Designing a helical minibinder against an ead/Ea22-like protein

This site on an ead/Ea22-like family protein from Enterobacteriaceae posed a problem of mixed chemistry: a long helical surface with nonpolar and charged side chains interspersed, flanked by strands and an acidic loop. A 67-residue binder with two helices had to cover the greasy patches while accommodating the polar groups around them.

Target sequence: MTDITELAQSLKAAAIDAKELAIIARYSKGRAAAEKFYALANPNNVIALVEALEKAQQRISRLESRTVTVKLASRRLPSDYVDGEFGNDDLAAIHNACRLECKVSVEKYLSAHGIVVKWEDE

Starting binder: SPSLEESFFKEPAGEPLKIVKKQVEETYGKKISKKTLKKAIKNLEVIHESNMKEIKKIFKKIDKKLN

Predicted starting complex, target first:
Amino acid sequence: MTDITELAQSLKAAAIDAKELAIIARYSKGRAAAEKFYALANPNNVIALVEALEKAQQRISRLESRTVTVKLASRRLPSDYVDGEFGNDDLAAIHNACRLECKVSVEKYLSAHGIVVKWEDE
Amino acid sequence: SPSLEESFFKEPAGEPLKIVKKQVEETYGKKISKKTLKKAIKNLEVIHESNMKEIKKIFKKIDKKLN
Repeated sequence: MTDITELAQSLKAAAIDAKELAIIARYSKGRAAAEKFYALANPNNVIALVEALEKAQQRISRLESRTVTVKLASRRLPSDYVDGEFGNDDLAAIHNACRLECKVSVEKYLSAHGIVVKWEDE
Repeated sequence: SPSLEESFFKEPAGEPLKIVKKQVEETYGKKISKKTLKKAIKNLEVIHESNMKEIKKIFKKIDKKLN
């Protein structure tokens, strides 16, 4: 785990304890919980958490912007063929097999480069 | 370094044709004449080229979006 993740977990736990024990802040247990929270909620730690959040948000935005919606020519049906030395079922099957392998190749290649493909019209 | 399009069309673009050509030869190679098989392979190559033209458009769109 990174230092920032451990800081976030510790700060959250201390904040929960301080919040739950607030009604007894005059007693040693409530005071100890508040003091632990204030020690962790210092300016340097708050800055580190905010910067980590900003970085994470920017990374999410970049990942979302790397999704493209694209289209490939439609599948074929036996009725799309009117003549051939094969039967129409065979011609459609060959077309659709090539179409599928092309989609797979594009998806695999772009995924390896961090790009998500969404196919339109099927 | 080369663009995503340049790299895809160096080698990965040919794999669909290679795979489907092998499938056609295995499925039909002993069921139909050599002449008919040759025509089926030529048809497959036309289909693959058409798909490659569409895939080039996809890569142009991606390049524009990322740059």

Every structure here was predicted, and every verdict on binding came from evaluating those models, not from experiment. Each variant was compared with the baseline, the best design up to that point. Mutated residues always belong to the binder, and the partners they touch to the target.

1. The first variant changed Pro16 to Tyr, Ile47 to His and Lys65 to Leu. Pro16 had rested on target Glu101, Cys102 and Ser105, Ile47 on His95 and Cys98, and Lys65 on Val68, with a hydrogen bond to the Thr67 backbone. The combination was predicted to be severely damaging. Tyr16 gained no partners, His47 hydrogen-bonded to His95 but left Cys98, and Leu65 lost contact. Extra bulk at 16 may have been hard to accommodate.

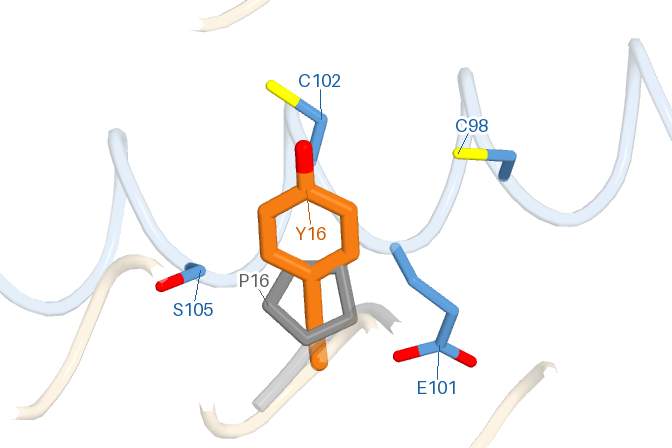
Pro16 to Tyr beside Glu101, Cys102 and Ser105, with the old side chain gray, the new one orange and target residues blue. In every panel, a dashed line is a polar contact in that particular model; some don't hold up in repeat predictions, and the text doesn't count them.

2. Next came Val20 to His, Thr36 to Asn and Ile58 to Glu. Val20 had met target Ala97, Cys98 and Glu101, Thr36 had grazed Glu85 and Phe86, and Ile58 had covered Val70 and Trp119. Heavy damage was predicted. His20 added a hydrogen bond to the Ala97 backbone, but Glu58 lost Trp119. A carboxylate on that nonpolar patch was probably costly.

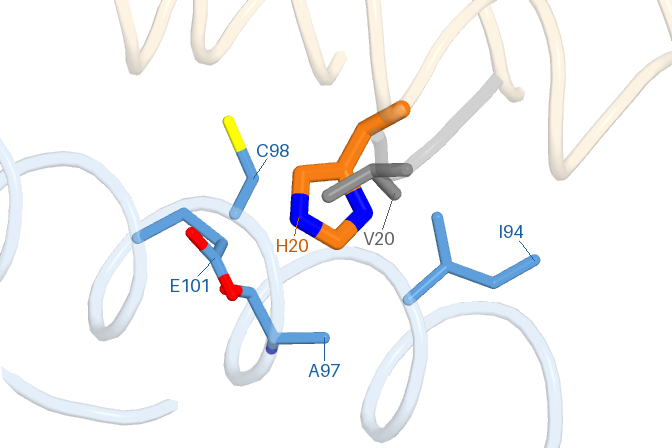
Val20 to His near target Ala97, Cys98 and Glu101.

3. Phe8 to Met, Pro16 to Lys and Lys39 to Glu altered three regions. Phe8 had lain against target Ser105, Val106 and Tyr109, Pro16 farther along that helix, and Lys39 in a salt bridge with Glu85. This variant was predicted to be highly damaging, and no reliable binding arrangement emerged. Losing the rings at 8 and 16 was one possible cause.

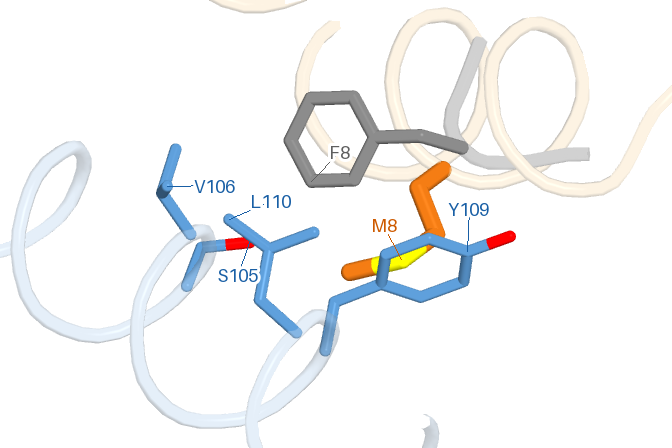
Phe8 to Met, superimposed on the baseline pose, near target Ser105, Val106 and Tyr109.

4. Tyr28 to Lys accompanied Ile47 to Ser and Met52 to Phe. Tyr28 had touched target Phe86 and hydrogen-bonded to Asp90, Ile47 had met His95 and Cys98, and Met52 had brushed Cys102. The set was predicted to be severely damaging. The binder's placement became uncertain, leaving no contacts to interpret, though lysine could hardly have reproduced tyrosine's flat packing surface.

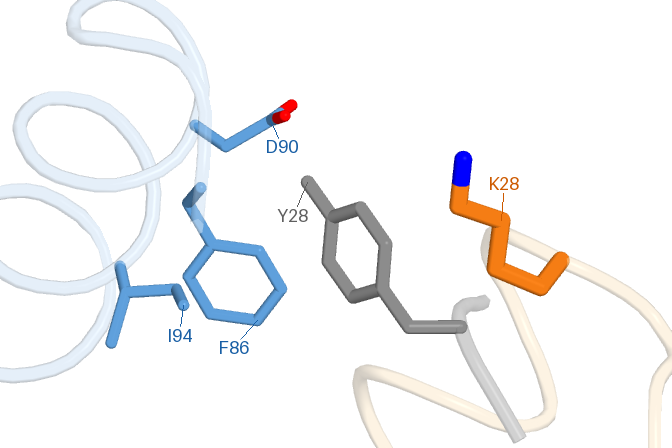
Tyr28 to Lys, superimposed on the baseline pose, near target Phe86, Asp90 and Ile94.

5. Pro12 to Tyr was combined with Lys39 to Glu and Ile47 to Ser. Pro12 had touched target Tyr109 and made a backbone hydrogen bond to Ser105; Lys39 had paired with Glu85, and Ile47 had lain on His95 and Cys98. The variant was predicted to be advantageous, and all three mutations entered the baseline. Tyr12 added packing against Lys108, and Ser47 hydrogen-bonded to His95. These gains may have outweighed placing Glu39 near the similarly charged Glu85.

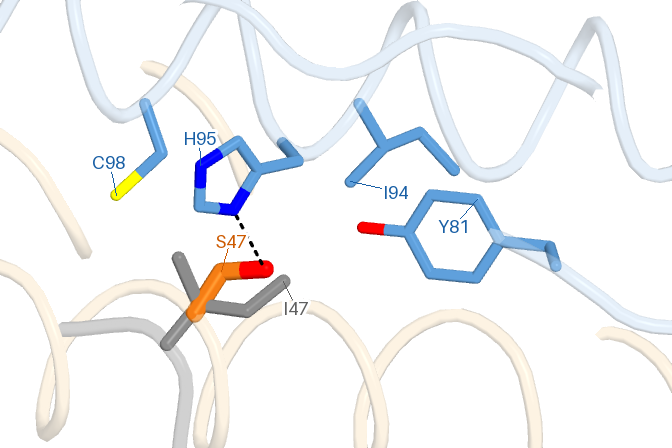
Ile47 to Ser near target Ile94, His95 and Cys98.

6. This variant changed Tyr12 to Trp, Ile32 to Gln and Leu44 to Glu. Tyr12 had contacted target Ser105, Lys108 and Tyr109, Ile32 had touched Phe86, and Leu44 had covered Ile94 and Cys98. The prediction was strongly damaging. Trp12 kept its partners, while Gln32 and Glu44 hydrogen-bonded to the Glu85 backbone and His95, respectively. Glu44 left Cys98, however, and those bonds probably could not repay burying a charge beside Ile94.

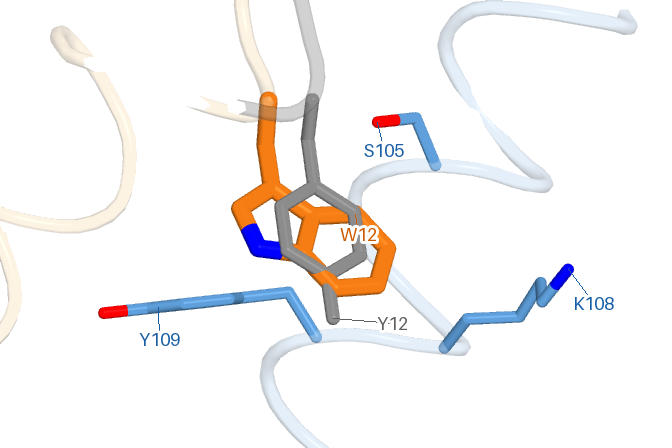
Tyr12 to Trp beside target Ser105, Lys108 and Tyr109.

7. Tyr12 to Val, Ile19 to Val and Leu66 to Met affected residues resting on the target's Lys108 and Tyr109, Glu101, and Ile115, respectively. Together they were predicted to be damaging. Val12 retained only Tyr109, Val19 still reached Glu101, and Met66 exchanged Ile115 for target Arg66. Losing that nonpolar contact at the binder's tip may have contributed.

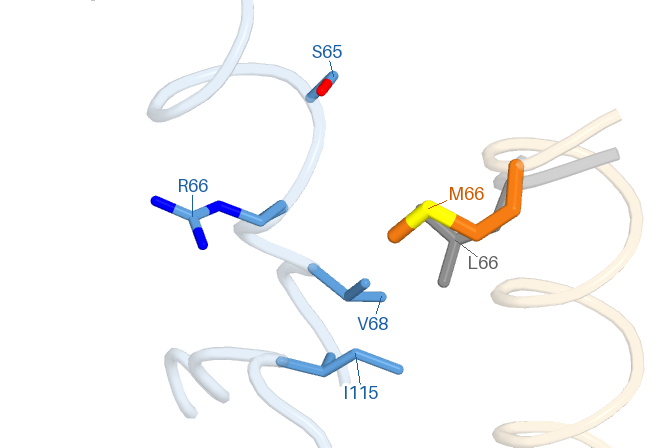
Leu66 to Met near target Arg66, Val68 and Ile115.

8. Leu4 to Trp came with Leu44 to Gln and Ile62 to Tyr. Leu4 had met target Tyr109 and His113, Leu44 had covered Ile94 and Cys98, and Ile62 had lain on Val68 and Leu110. Severe damage was predicted, with no dependable model of the complex. Polarity at 44 was again a suspect, although either large ring might also have crowded the interface.

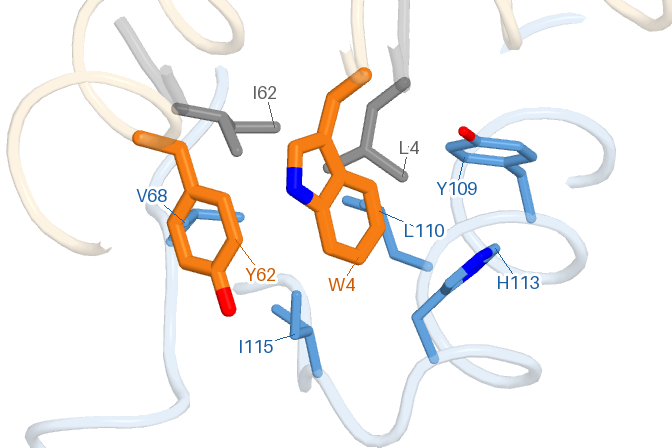
Leu4 to Trp and Ile62 to Tyr near target Val68, Tyr109, Leu110 and His113.

9. The mutations here were Gln23 to Leu, Ile58 to Leu and Leu66 to Met. Gln23 had skimmed target Ala97 and Glu101, Ile58 had covered Val70 and Trp119, and Leu66 had touched Ile115. The result was predicted to be damaging. Leu23 made no lasting contact, Leu58 traded Trp119 for Val68 and Leu110, and Met66 only grazed Ile115. Shape apparently mattered, since these replacements were all hydrophobic.

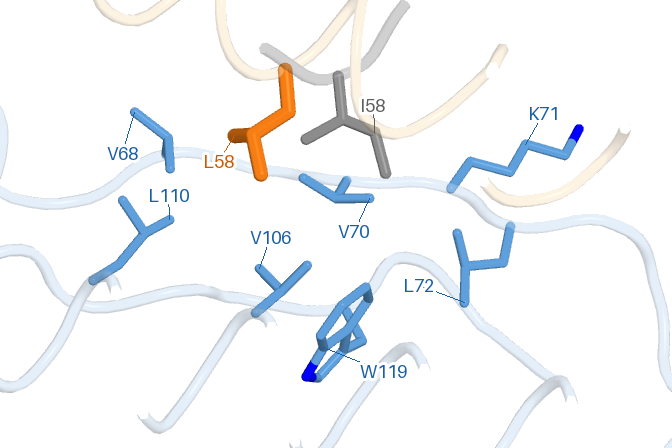
Ile58 to Leu among target Val68, Val70, Leu110 and Trp119.

10. Pro16 to Leu was joined by Glu54 to Asp and Ile55 to Leu. Pro16 had sat on target Glu101, Cys102 and Ser105, Glu54 on Leu72 and Ala73, and Ile55 on Cys102 and Val106. This trio was predicted to be very damaging and yielded no trustworthy pose. Every larger residue at 16 had now accompanied a steep decline, suggesting limited room there.

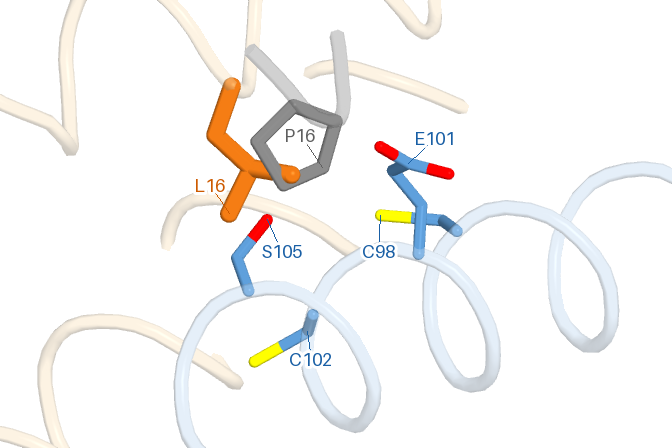
Pro16 to Leu beside target Glu101, Cys102 and Ser105.

11. Phe8 to Gln, Ile19 to Arg and Asn43 to Leu followed. Phe8 had packed against target Ser105, Val106 and Tyr109, Ile19 against Glu101, and Asn43 against Leu91. The changes were predicted to be severely damaging. The binder could not be placed with confidence, so any benefit of arginine near Glu101 remained unknown; removing Phe8's hydrophobic ring was a plausible liability.

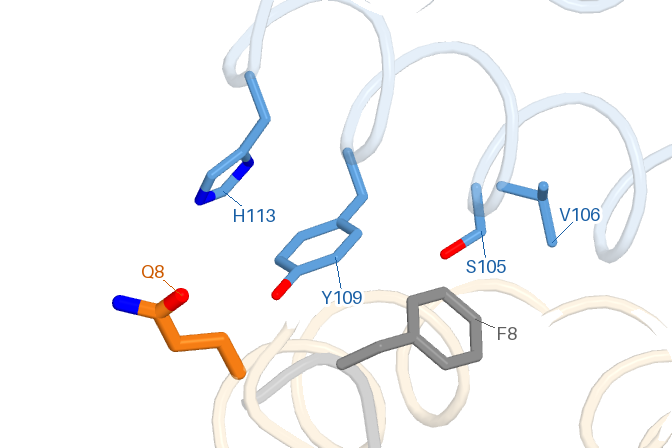
Phe8 to Gln, superimposed on the baseline pose, near target Val106 and Tyr109.

12. Tyr12 to Val returned, with Ser50 to Glu and Lys61 to Glu. Tyr12 had met target Ser105, Lys108 and Tyr109, Ser50 had brushed Arg76, and Lys61 had hydrogen-bonded to the Thr69 backbone. The variant was predicted to be tolerated, with no clear gain, so the baseline stayed. Val12 kept only Tyr109 and Glu61 disengaged, but Glu50 formed a salt bridge with Arg76, perhaps compensating. Valine alone therefore seemed an incomplete explanation for variant 7.

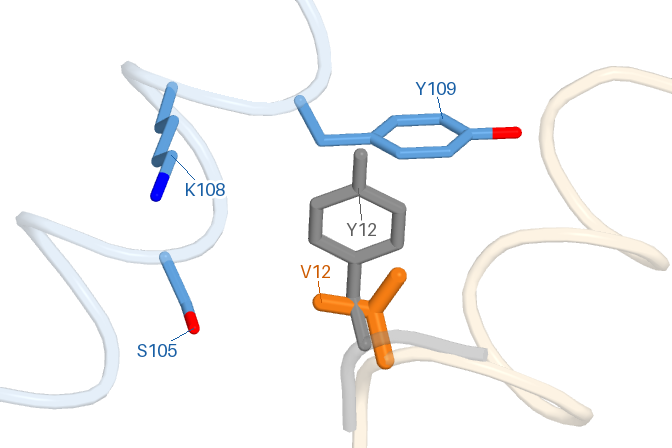
Tyr12 to Val beside target Ser105, Lys108 and Tyr109.

13. Glu39 to Lys, Asn43 to Ala and Val46 to Phe lay along one face of the binder's second helix. Glu39 had been close to target Glu85, Asn43 had touched Leu91, and Val46 had lacked a steady partner. This combination was predicted to be advantageous and became the baseline. Lys39 formed a salt bridge with Asp83, all three residues met Tyr81, and Phe46 also covered Leu77 and Pro78. Binder Ser33 gained hydrogen bonds to Glu85. Relieved repulsion and broader packing were likely contributors, with alanine perhaps making room for Tyr81.

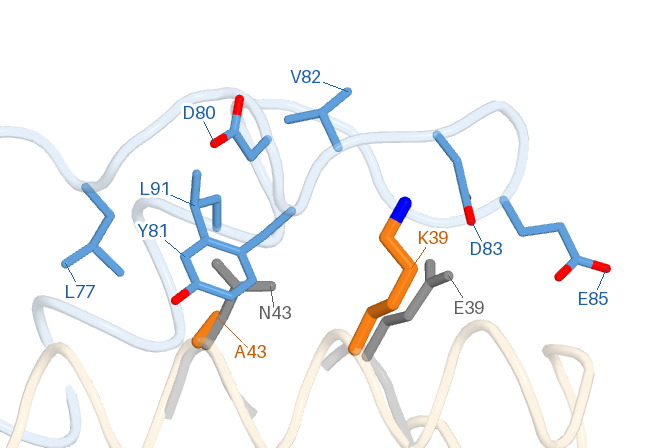
Glu39 to Lys and Asn43 to Ala near target Tyr81, Asp83, Glu85 and Leu91.

14. Phe8 to Thr, Tyr12 to Leu and Phe59 to Val replaced three rings around target Tyr109. Phe8 had also touched Ser105 and Val106, Tyr12 Ser105, and Phe59 Leu110. They were predicted to be damaging. Thr8 kept only Tyr109 and Val59 scarcely reached it. Leu12 picked up Val106, but apparently could not make up the lost packing.

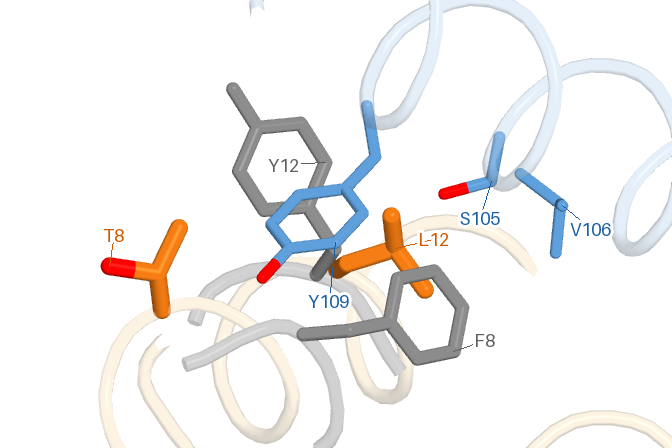
Tyr12 to Leu and Phe8 to Thr beside target Ser105, Val106 and Tyr109.

15. Leu4 to Phe was tested with Lys42 to Gly and Lys65 to Glu. Leu4 had met target Tyr109 and His113, Lys42 had touched Tyr81, and Lys65 had contacted Val68 and the Thr67 backbone. The set was predicted to be tolerated, roughly matching the baseline without replacing it. Phe4 additionally reached Leu110 and Ile115, possibly offsetting the faint contacts left at 42 and 65.

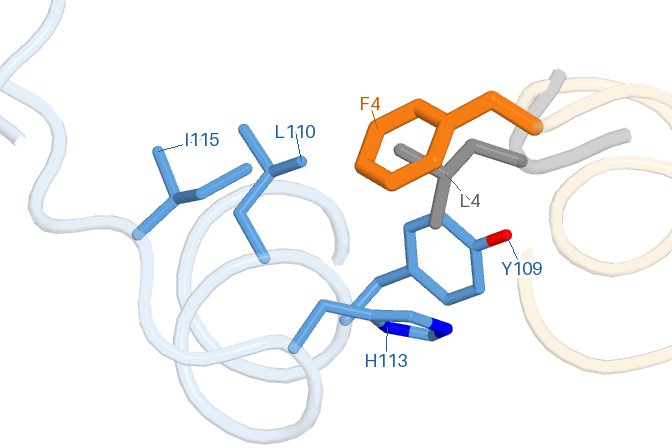
Leu4 to Phe among target Tyr109, Leu110, His113 and Ile115.

16. Ser7 to Ala, Phe8 to Gln and Tyr28 to Glu altered the binder's first helix. Ser7 and Phe8 had shared target Tyr109, while Tyr28 had engaged Phe86 and Asp90. The outcome was predicted to be severely damaging. Ala7 lost contact, Gln8 hydrogen-bonded to Tyr109 but left Ser105 and Val106, and Glu28 sat near Asp90. Charge repulsion probably compounded the loss of two aromatic rings.

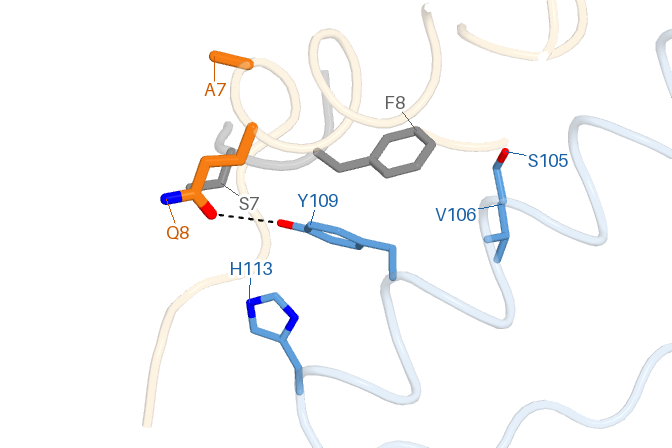
Phe8 to Gln and Ser7 to Ala near target Ser105, Val106 and Tyr109.

17. Phe8 to Leu came with Thr36 to Arg and Asn51 to Tyr. Phe8 had spanned target Ser105, Val106 and Tyr109; Thr36 had touched Phe86 and hydrogen-bonded to Asp83 and Glu85; Asn51 had met Arg99 and Cys102. The variant was predicted to be damaging. Arg36 made a salt bridge with Asp83, and Tyr51 hydrogen-bonded to Ser74 and His95, gains that did not explain the decline. Leu8's retreat to Tyr109 alone was a likelier cause.

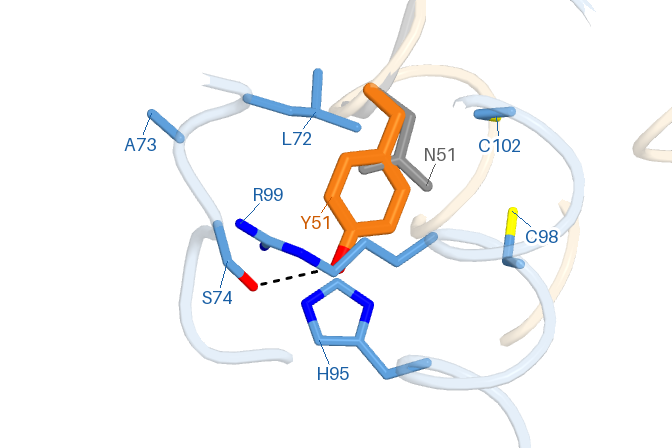
Asn51 to Tyr among target Leu72, Ser74, His95, Arg99 and Cys102.

18. Ala43 to Tyr, Phe46 to Tyr and Phe59 to Arg were made together. Ala43 had touched target Tyr81, Phe46 had covered Leu77, Pro78 and Tyr81, and Phe59 had lain on Tyr109 and Leu110. Heavy damage was predicted. Tyr43 spread across Leu77, Tyr81, Leu91, Ile94 and His95, but Tyr46 retained only Pro78 and Arg59 disengaged. The bulk at 43 may have displaced its neighbor, while arginine suited the nonpolar patch poorly.

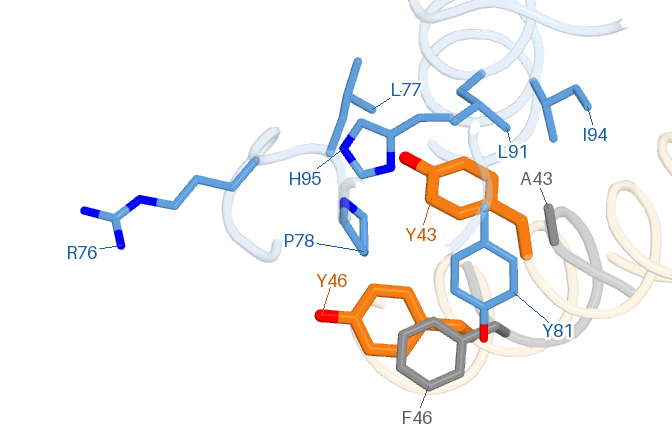
Ala43 to Tyr and Phe46 to Tyr near target Leu77, Pro78, Tyr81 and His95.

The best design was variant 13, predicted to bind far better than the start, with a confidently modelled interface. It carried Pro12 to Tyr, Asn43 to Ala, Val46 to Phe and Ile47 to Ser, with the original Lys39 restored.

Final binder: SPSLEESFFKEYAGEPLKIVKKQVEETYGKKISKKTLKKAIKALEFSHESNMKEIKKIFKKIDKKLN

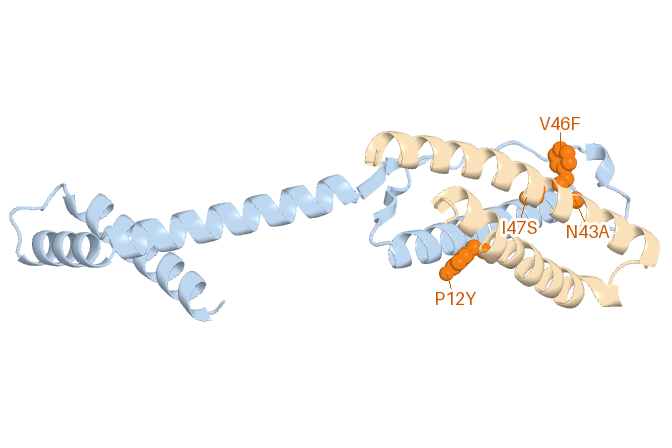
The final complex, with the target pale blue, the binder pale orange and side chains differing from the start as orange spheres.

No mutation was tested alone, so the lessons remained inferences. The predictions favored a hydrophobic core of binder Phe8 and Phe59 around target Tyr109, Leu44 on Ile94 and Cys98, and Ile55, Ile58, Ile62 and Leu66 across the patch from Val106 to the strands and Ile115. They also favored compact proline at 16 and Tyr28 against target Phe86 and Asp90.

Along the target stretch from Leu77 to Glu85, the preferred combination was a positive charge at binder position 39, a small residue at 43 and phenylalanine at 46, with Ser47 hydrogen-bonding to target His95. Binder positions 4, 12, 42, 50, 61 and 65 allowed some variation. The predictions argued against removing the rings at 8, 28 or 59, enlarging 16 or 43, and putting polar groups at 44 or 58. Extra hydrogen bonds generally did not rescue variants that gave up well-fitted nonpolar packing.